The target is a DUF302 domain-containing protein from Thermococcus sp. Its site is a largely hydrophobic surface of helices and strands, approached here by a 70-residue helical minibinder.

Target sequence: MQEFFSQMVEVERSGHGFEETVERIKEAAEKNGWKVTGVLDVRESLGINVCIVEICNSKYAGRALKKPETRWVAAMMPCRFAVAENPDGVYVYAMNMGLFAGAVEGELSEVFKGISEEDRKILSQALG

Starting binder: DVAFVLRGLLRQWLQVASLLWNHIGATEKVKRTVRRMVDIIEDNREELAPISDREAEEVYERLVRLLENS

Binder helix 1 runs from target Ile48 and Val50 past Met95 to Trp72, while helix 2 lies against target Phe100, Phe4 and Met1. All structures and outcomes here are model predictions, untested by experiment. Each round mutates the parent, the best binder so far.

Round 1. Binder Leu9 touches target Phe5, Met8 and Val9, and binder Trp13 touches Met8 and Met95. Is a variant with leucine 9 to phenylalanine and tryptophan 13 to phenylalanine predicted to bind more strongly?

Result: No, predicted binding is comparable, and the parent stays. Phe9 meets target Val9, Tyr93, Ala94 and Met95, while Phe13 adds Val9, Leu99 and Phe100. Binder Thr33 loses target Phe100, so gains and losses may cancel.

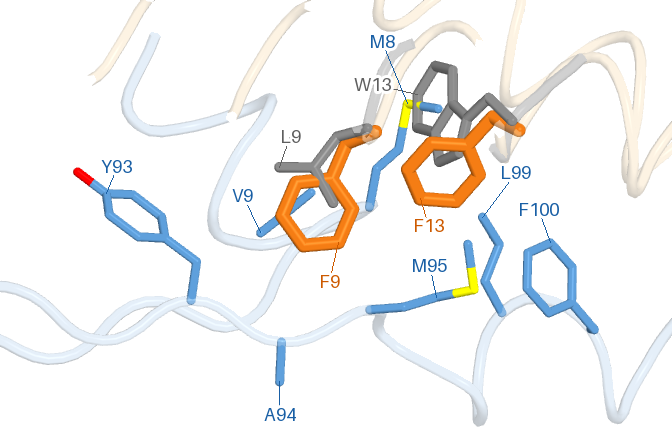
Leucine 9 and tryptophan 13 to phenylalanine near target Met8, Tyr93 and Met95, with old side chains gray, new ones orange and target residues blue. In every panel, a dashed line is a polar contact in that particular model; the discussion ignores those that don't recur across predictions.

Round 2. Binder Phe4 rests on target Val42, Ile48 and Val50, Leu6 on target Phe4 and Phe5, Leu10 on Met8, and Gln12 on Met95. How does binding compare after phenylalanine 4 to histidine, leucine 6 to glutamine, leucine 10 to valine and glutamine 12 to arginine?

Result: The variant is predicted to bind more weakly than the parent. It cannot be placed reliably, but polar residues at 4 and 6 plausibly suit their oily surroundings poorly.

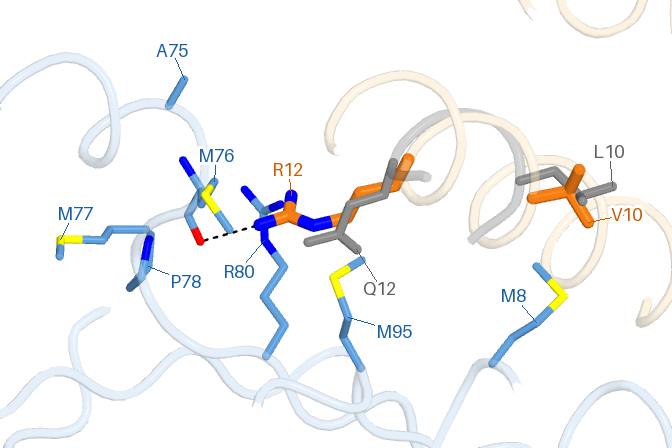
Glutamine 12 to arginine and leucine 10 to valine, with target Met8, Arg80 and Met95.

Round 3. Binder Leu9 contacts target Phe5, Met8 and Val9, Val16 contacts Met76 and Phe100, and Val30 grazes Ala103. Weaker or stronger: the binder with leucine 9 to glutamine, valine 16 to isoleucine and valine 30 to alanine?

Result: Weaker, by prediction, with no dependable structure. Burying a polar amide at position 9 is a likely cost.

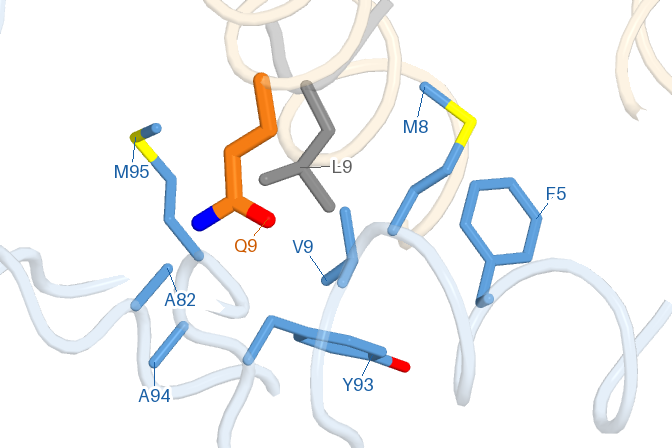
Leucine 9 to glutamine, with target Phe5, Met8 and Val9.

Round 4. Binder Val2 lies on target Phe5, Leu9 on Phe5, Met8 and Val9, and Val16 on Met76 and Phe100. True or false: valine 2 to serine, leucine 9 to methionine and valine 16 to isoleucine together weaken binding?

Result: False, predicted binding strengthens, and this becomes the parent. Ser2 hydrogen-bonds to target Asn86 and Tyr93. Met9 reaches target Val9, Tyr93, Ala94 and Met95, and the larger Ile16 adds Met95. A polar anchor and fuller hydrophobic packing may both help, though their contributions cannot be separated.

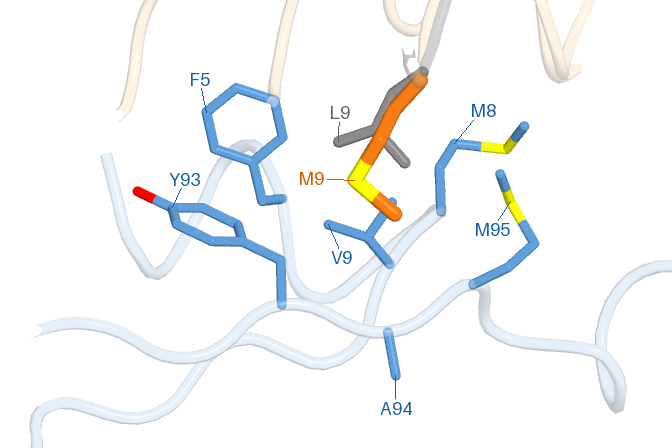
Leucine 9 to methionine, with target Val9, Tyr93, Ala94 and Met95.

Round 5. Binder Trp13 covers target Met8 and Met95, Val30 grazes Ala103, and Ala26 and Thr27 make no lasting contact. Do tryptophan 13 to glutamine, alanine 26 to serine, threonine 27 to serine and valine 30 to alanine make a gain-of-binding variant?

Result: Yes, it gains predicted binding and becomes the parent. Gln13 stays against target Met8 and hydrogen-bonds to its backbone, while Ser27 and Ala30 only brush Ala103. Elsewhere, binder Arg36 bonds to target Gln7, Lys29 reaches Glu105 and Leu20 reaches Trp72, although binder Leu19 and Ile24 lose some packing. The added hydrogen bonds may outweigh those losses.

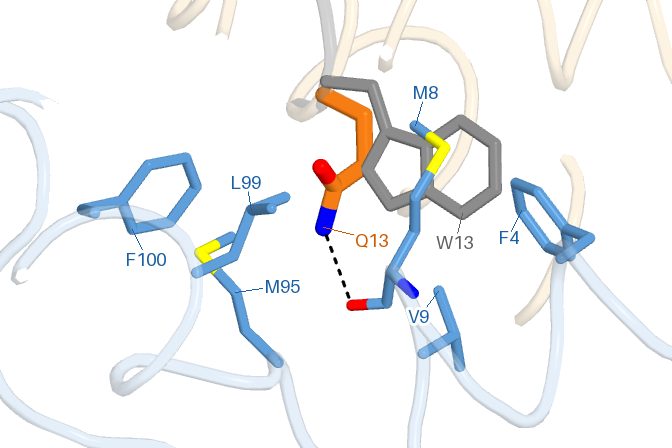
Tryptophan 13 to glutamine, with target Met8, Met95 and Phe100.

Round 6. Binder Met9 sits among target Val9, Tyr93, Ala94 and Met95, and binder Leu48 against target Met1 and Phe4. Would a variant with methionine 9 to glutamine and leucine 48 to methionine bind less well than the parent?

Result: Yes, far less well in the model, and its placement is uncertain. Glutamine has roughly methionine's length but is costly to strip of water; the mutation at 48 may also hurt.

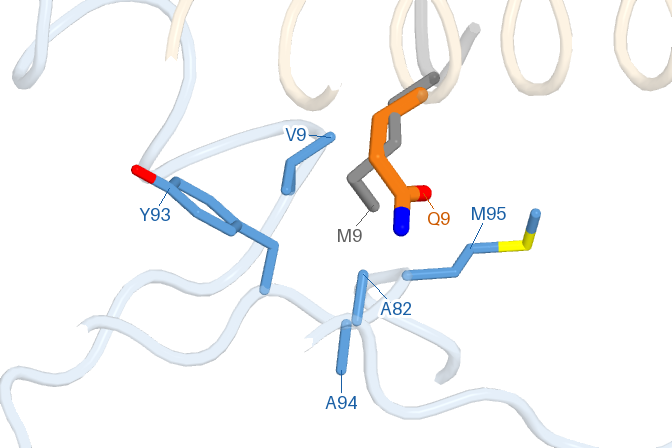
Methionine 9 to glutamine, with target Val9, Tyr93 and Met95.

Round 7. Binder Leu48 touches target Met1 and Phe4, while its neighbour Ala49 has no steady partner. Are leucine 48 to methionine and alanine 49 to glutamate predicted to strengthen binding?

Result: No, predicted binding is far weaker, and no trustworthy complex emerges. Branched leucine may fit here better than flexible methionine, but the new charge could also be responsible.

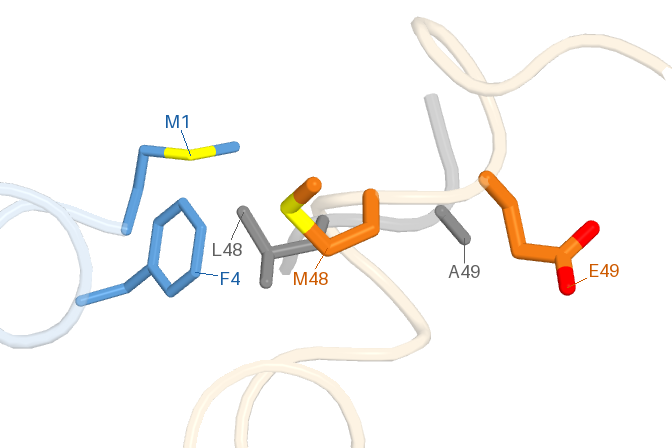
Leucine 48 to methionine and alanine 49 to glutamate, with target Met1 and Phe4.

Round 8. Binder Lys31 in helix 2 and Val59 in helix 3 have no persistent target contact. How does binding compare after lysine 31 to arginine and valine 59 to leucine?

Result: The variant is predicted to bind more tightly and becomes the parent. Neither new residue engages the target, so contacts do not explain the gain. A steadier binder fold is one possibility, since leucine favors helices more than valine does.

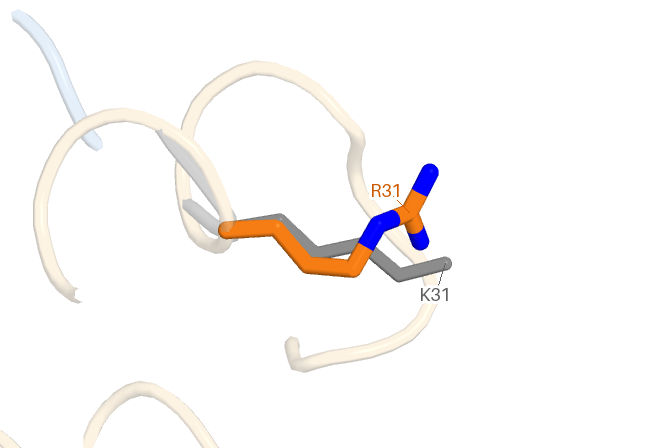
Lysine 31 to arginine, with no target residue near enough to draw.

Round 9. Binder Ala3 has no steady contact, Met9 lies on target Val9, Tyr93, Ala94 and Met95, and Leu48 on target Met1 and Phe4. Weaker or stronger: the binder with alanine 3 to aspartate, methionine 9 to glutamine and leucine 48 to methionine?

Result: Far weaker, as computed, with unresolved contacts. The pair from round 6 recurs, probably disturbing the same hydrophobic patches.

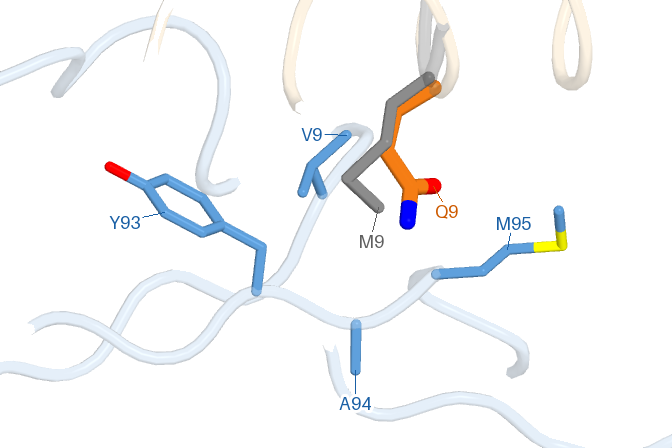
Methionine 9 to glutamine, with target Val9, Tyr93, Ala94 and Met95.

Round 10. Binder Phe4 nestles among target Val42, Leu46, Ile48 and Val50. Binder Leu6 touches target Phe5 and Tyr93, Met37 touches Met8, Leu99 and Phe100, and Leu48 touches target Met1 and Phe4. True or false: phenylalanine 4 to asparagine, leucine 6 to isoleucine, methionine 37 to phenylalanine and leucine 48 to phenylalanine weaken binding?

Result: True, predicted binding falls sharply. The geometry is uncertain, but asparagine probably leaves a hydrophobic cluster uncovered, and the new rings may crowd helix 2.

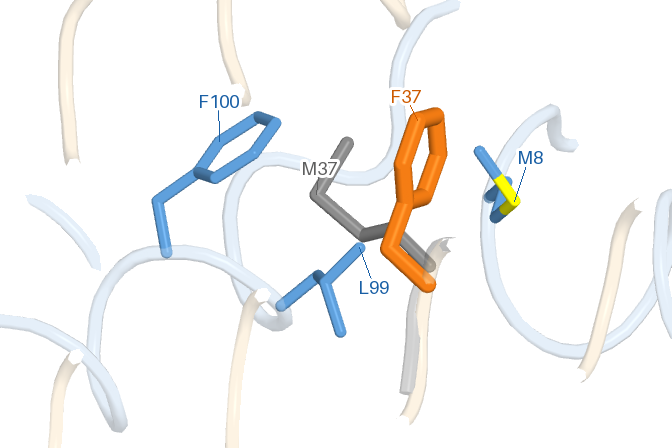
Methionine 37 to phenylalanine, overlaid on the parent's pose, with target Met8, Leu99 and Phe100.

Round 11. Binder Phe4 occupies that same cluster. Binder Gln12, Gln13 and Arg36 hydrogen-bond to target Arg80, the Met8 backbone and Gln7, respectively. Do phenylalanine 4 to leucine, glutamine 12 to arginine, glutamine 13 to methionine and arginine 36 to asparagine give a gain of binding?

Result: No, the variant loses predicted binding. Leu4 retains only target Ile48, and all three hydrogen bonds disappear. Arg12 bonds to the backbone of target Ala75 but brings positive charge near Arg80. Met13 packs against target Met8, Met95 and Phe100, apparently too little compensation.

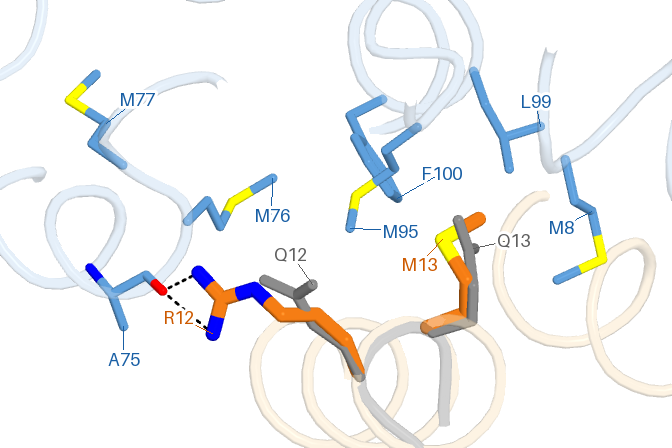
Glutamine 13 to methionine and glutamine 12 to arginine, with target Met8, Ala75 and Met95.

Round 12. Binder Phe4 covers the cluster around target Ile48, Glu47 bonds to the target's Met1 backbone, and Leu48 touches target Met1 and Phe4. Would phenylalanine 4 to leucine, glutamate 47 to glutamine and leucine 48 to glutamate leave the binder binding less well?

Result: Yes, it is expected to bind far less well, with no settled pose. A carboxylate against nonpolar side chains likely compounds the loss of the ring.

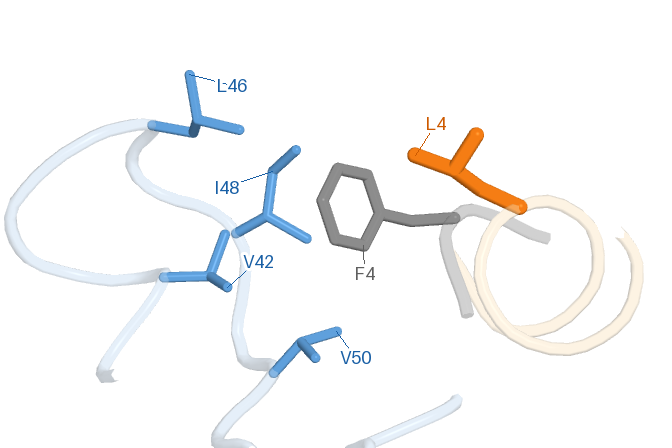
Phenylalanine 4 to leucine, with target Val42, Leu46, Ile48 and Val50.

Round 13. Binder Ser2 bonds to target Asn86 and Tyr93, while binder Phe4 and Leu48 cover the patches around target Ile48 and Met1. Are serine 2 to glutamate, phenylalanine 4 to tyrosine and leucine 48 to isoleucine predicted to strengthen binding?

Result: No, modelled binding is much weaker. Glu2 keeps its backbone bond to target Asn86 but loses the side-chain one, Tyr4 keeps the ring's partners, and binder Ile48 loses target Met1. Binder Lys29 also loses its salt bridge to target Glu105, and Met9 leaves target Tyr93. These scattered losses may add up.

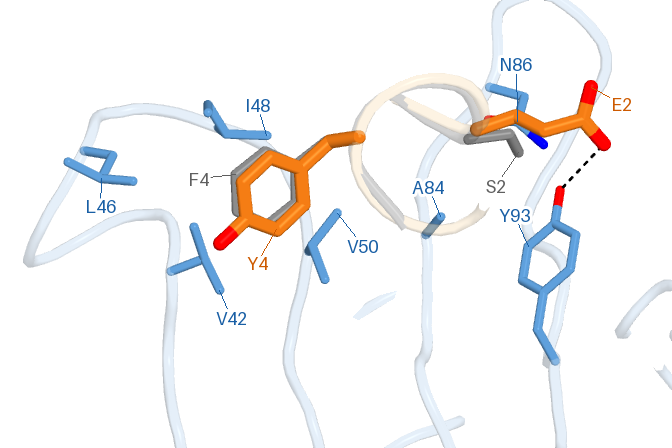
Phenylalanine 4 to tyrosine and serine 2 to glutamate, with target Ile48, Asn86 and Tyr93.

Round 14. Binder Leu10 skims target Phe4, Ile24 rests on Trp72, and Leu48 on target Met1 and Phe4. How does binding compare after leucine 10 to tyrosine, isoleucine 24 to arginine and leucine 48 to methionine?

Result: The variant is predicted to bind far more weakly than the parent. Tyr10 meets target Phe4 and Met48 keeps both partners, but Arg24 hardly reaches target Trp72. The Lys29 salt bridge and binder Ile16's contact with target Met95 also vanish, suggesting loosening beyond the mutated sites.

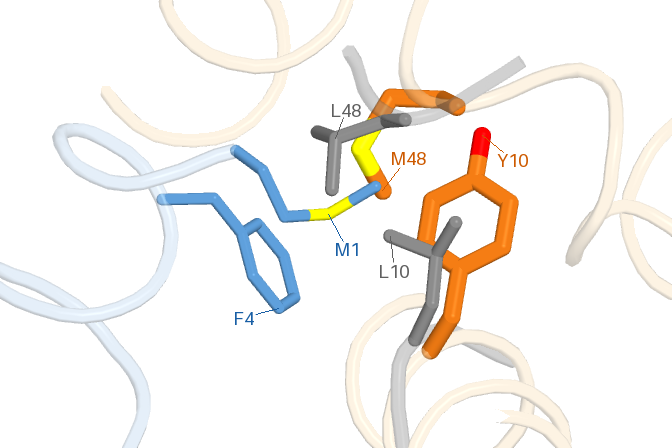
Leucine 48 to methionine and leucine 10 to tyrosine, with target Met1 and Phe4.

Round 15. Binder Gln12 bonds to target Arg80, Leu20 contacts Trp72 and Ala103, and Leu48 contacts target Met1 and Phe4. Weaker or stronger: the binder with glutamine 12 to histidine, leucine 20 to lysine and leucine 48 to valine?

Result: Much weaker in the prediction, which yields no reliable arrangement. Lysine may bring charge onto a nonpolar surface, and valine may be too short to replace leucine.

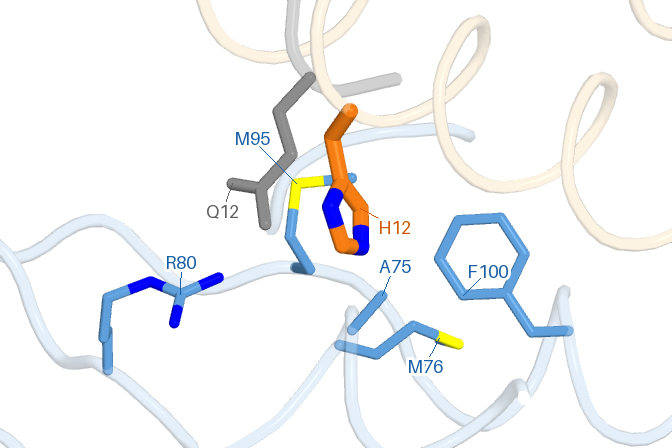
Glutamine 12 to histidine, with target Ala75, Arg80 and Met95.

Round 16. Binder Phe4 meets target Val42, Leu46, Ile48 and Val50, and Leu48 meets target Met1 and Phe4. True or false: phenylalanine 4 to tyrosine with leucine 48 to glutamate weakens binding?

Result: True, computed binding drops steeply, and the contacts are unclear. Both mutations add polarity at hydrophobic patches. Since tyrosine keeps its partners in round 13, glutamate is perhaps the likelier cause.

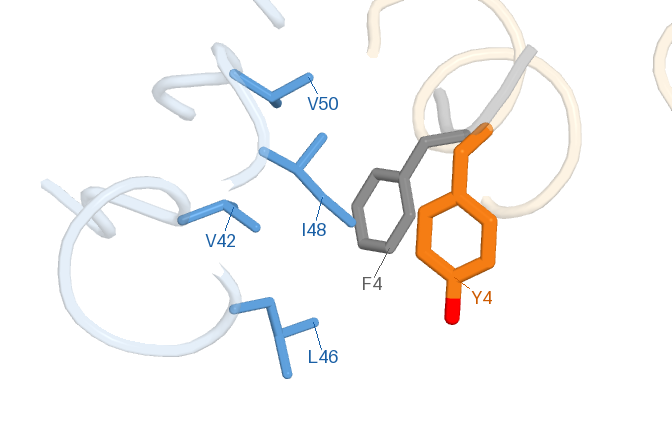
Phenylalanine 4 to tyrosine, overlaid on the parent's pose, with target Val42, Leu46, Ile48 and Val50.

Round 17. Binder Leu6 touches target Phe5 and Tyr93, Leu19 touches Trp72, and Gln13 and Glu47 bond to the target backbone at Met8 and Met1. Should leucine 6 to valine, glutamine 13 to arginine, leucine 19 to tyrosine and glutamate 47 to leucine count as a gain of binding?

Result: No, the predicted loss is large, with no credible pose. Leucine cannot make glutamate's side-chain hydrogen bond, and arginine may fit poorly beside target Met8.

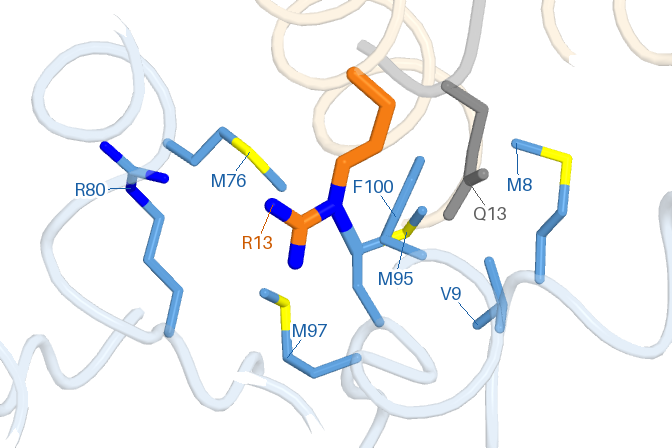
Glutamine 13 to arginine, with target Met8, Arg80 and Met95.

Round 18. Binder Phe4 covers the cluster around target Ile48, Arg36 bonds to target Gln7, and Asn44 to the Met1 backbone. Would a variant with phenylalanine 4 to arginine, arginine 36 to isoleucine and asparagine 44 to lysine bind less well?

Result: Yes, far less well by prediction, and its position is doubtful. Charge in the hydrophobic cluster and lost hydrogen bonding are plausible causes.

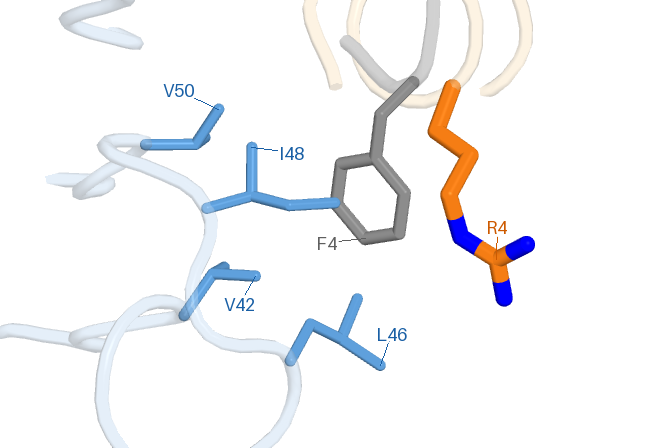
Phenylalanine 4 to arginine, with target Val42, Leu46, Ile48 and Val50.

The best design comes from round 8, carries the mutations of rounds 4, 5 and 8, and is predicted to bind far better than the start.

Final binder: DSAFVLRGMLRQQLQIASLLWNHIGSSEKARRTVRRMVDIIEDNREELAPISDREAEELYERLVRLLENS

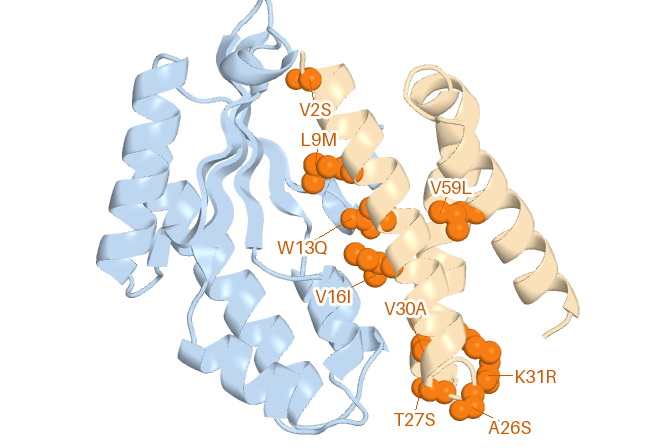
The final complex, with the target pale blue, the binder pale orange and side chains that differ from the start as orange spheres.

The predictions favor a hydrophobic face on binder helix 1: Phe4 against target Val42, Leu46, Ile48 and Val50; Met9 and Ile16 around target Met95; and Leu19, Leu20 and Ile24 on target Trp72. On helix 2, they favor keeping Met37 against target Phe100 and Leu48 against target Met1 and Phe4.

Around this packing, they favor polar side chains with specific partners: binder Ser2 with target Asn86 and Tyr93, Gln12 with Arg80, Gln13 with the Met8 backbone, Lys29 with Glu105, Arg36 with Gln7, and Glu47 with the Met1 backbone.

They disfavor glutamine at binder position 9, positive charge beside target Arg80 or Trp72, and every tested variant that replaces binder Phe4 or Leu48, even conservatively. Because the mutations always come in groups, each preference remains an inference, firmest where the pattern repeats.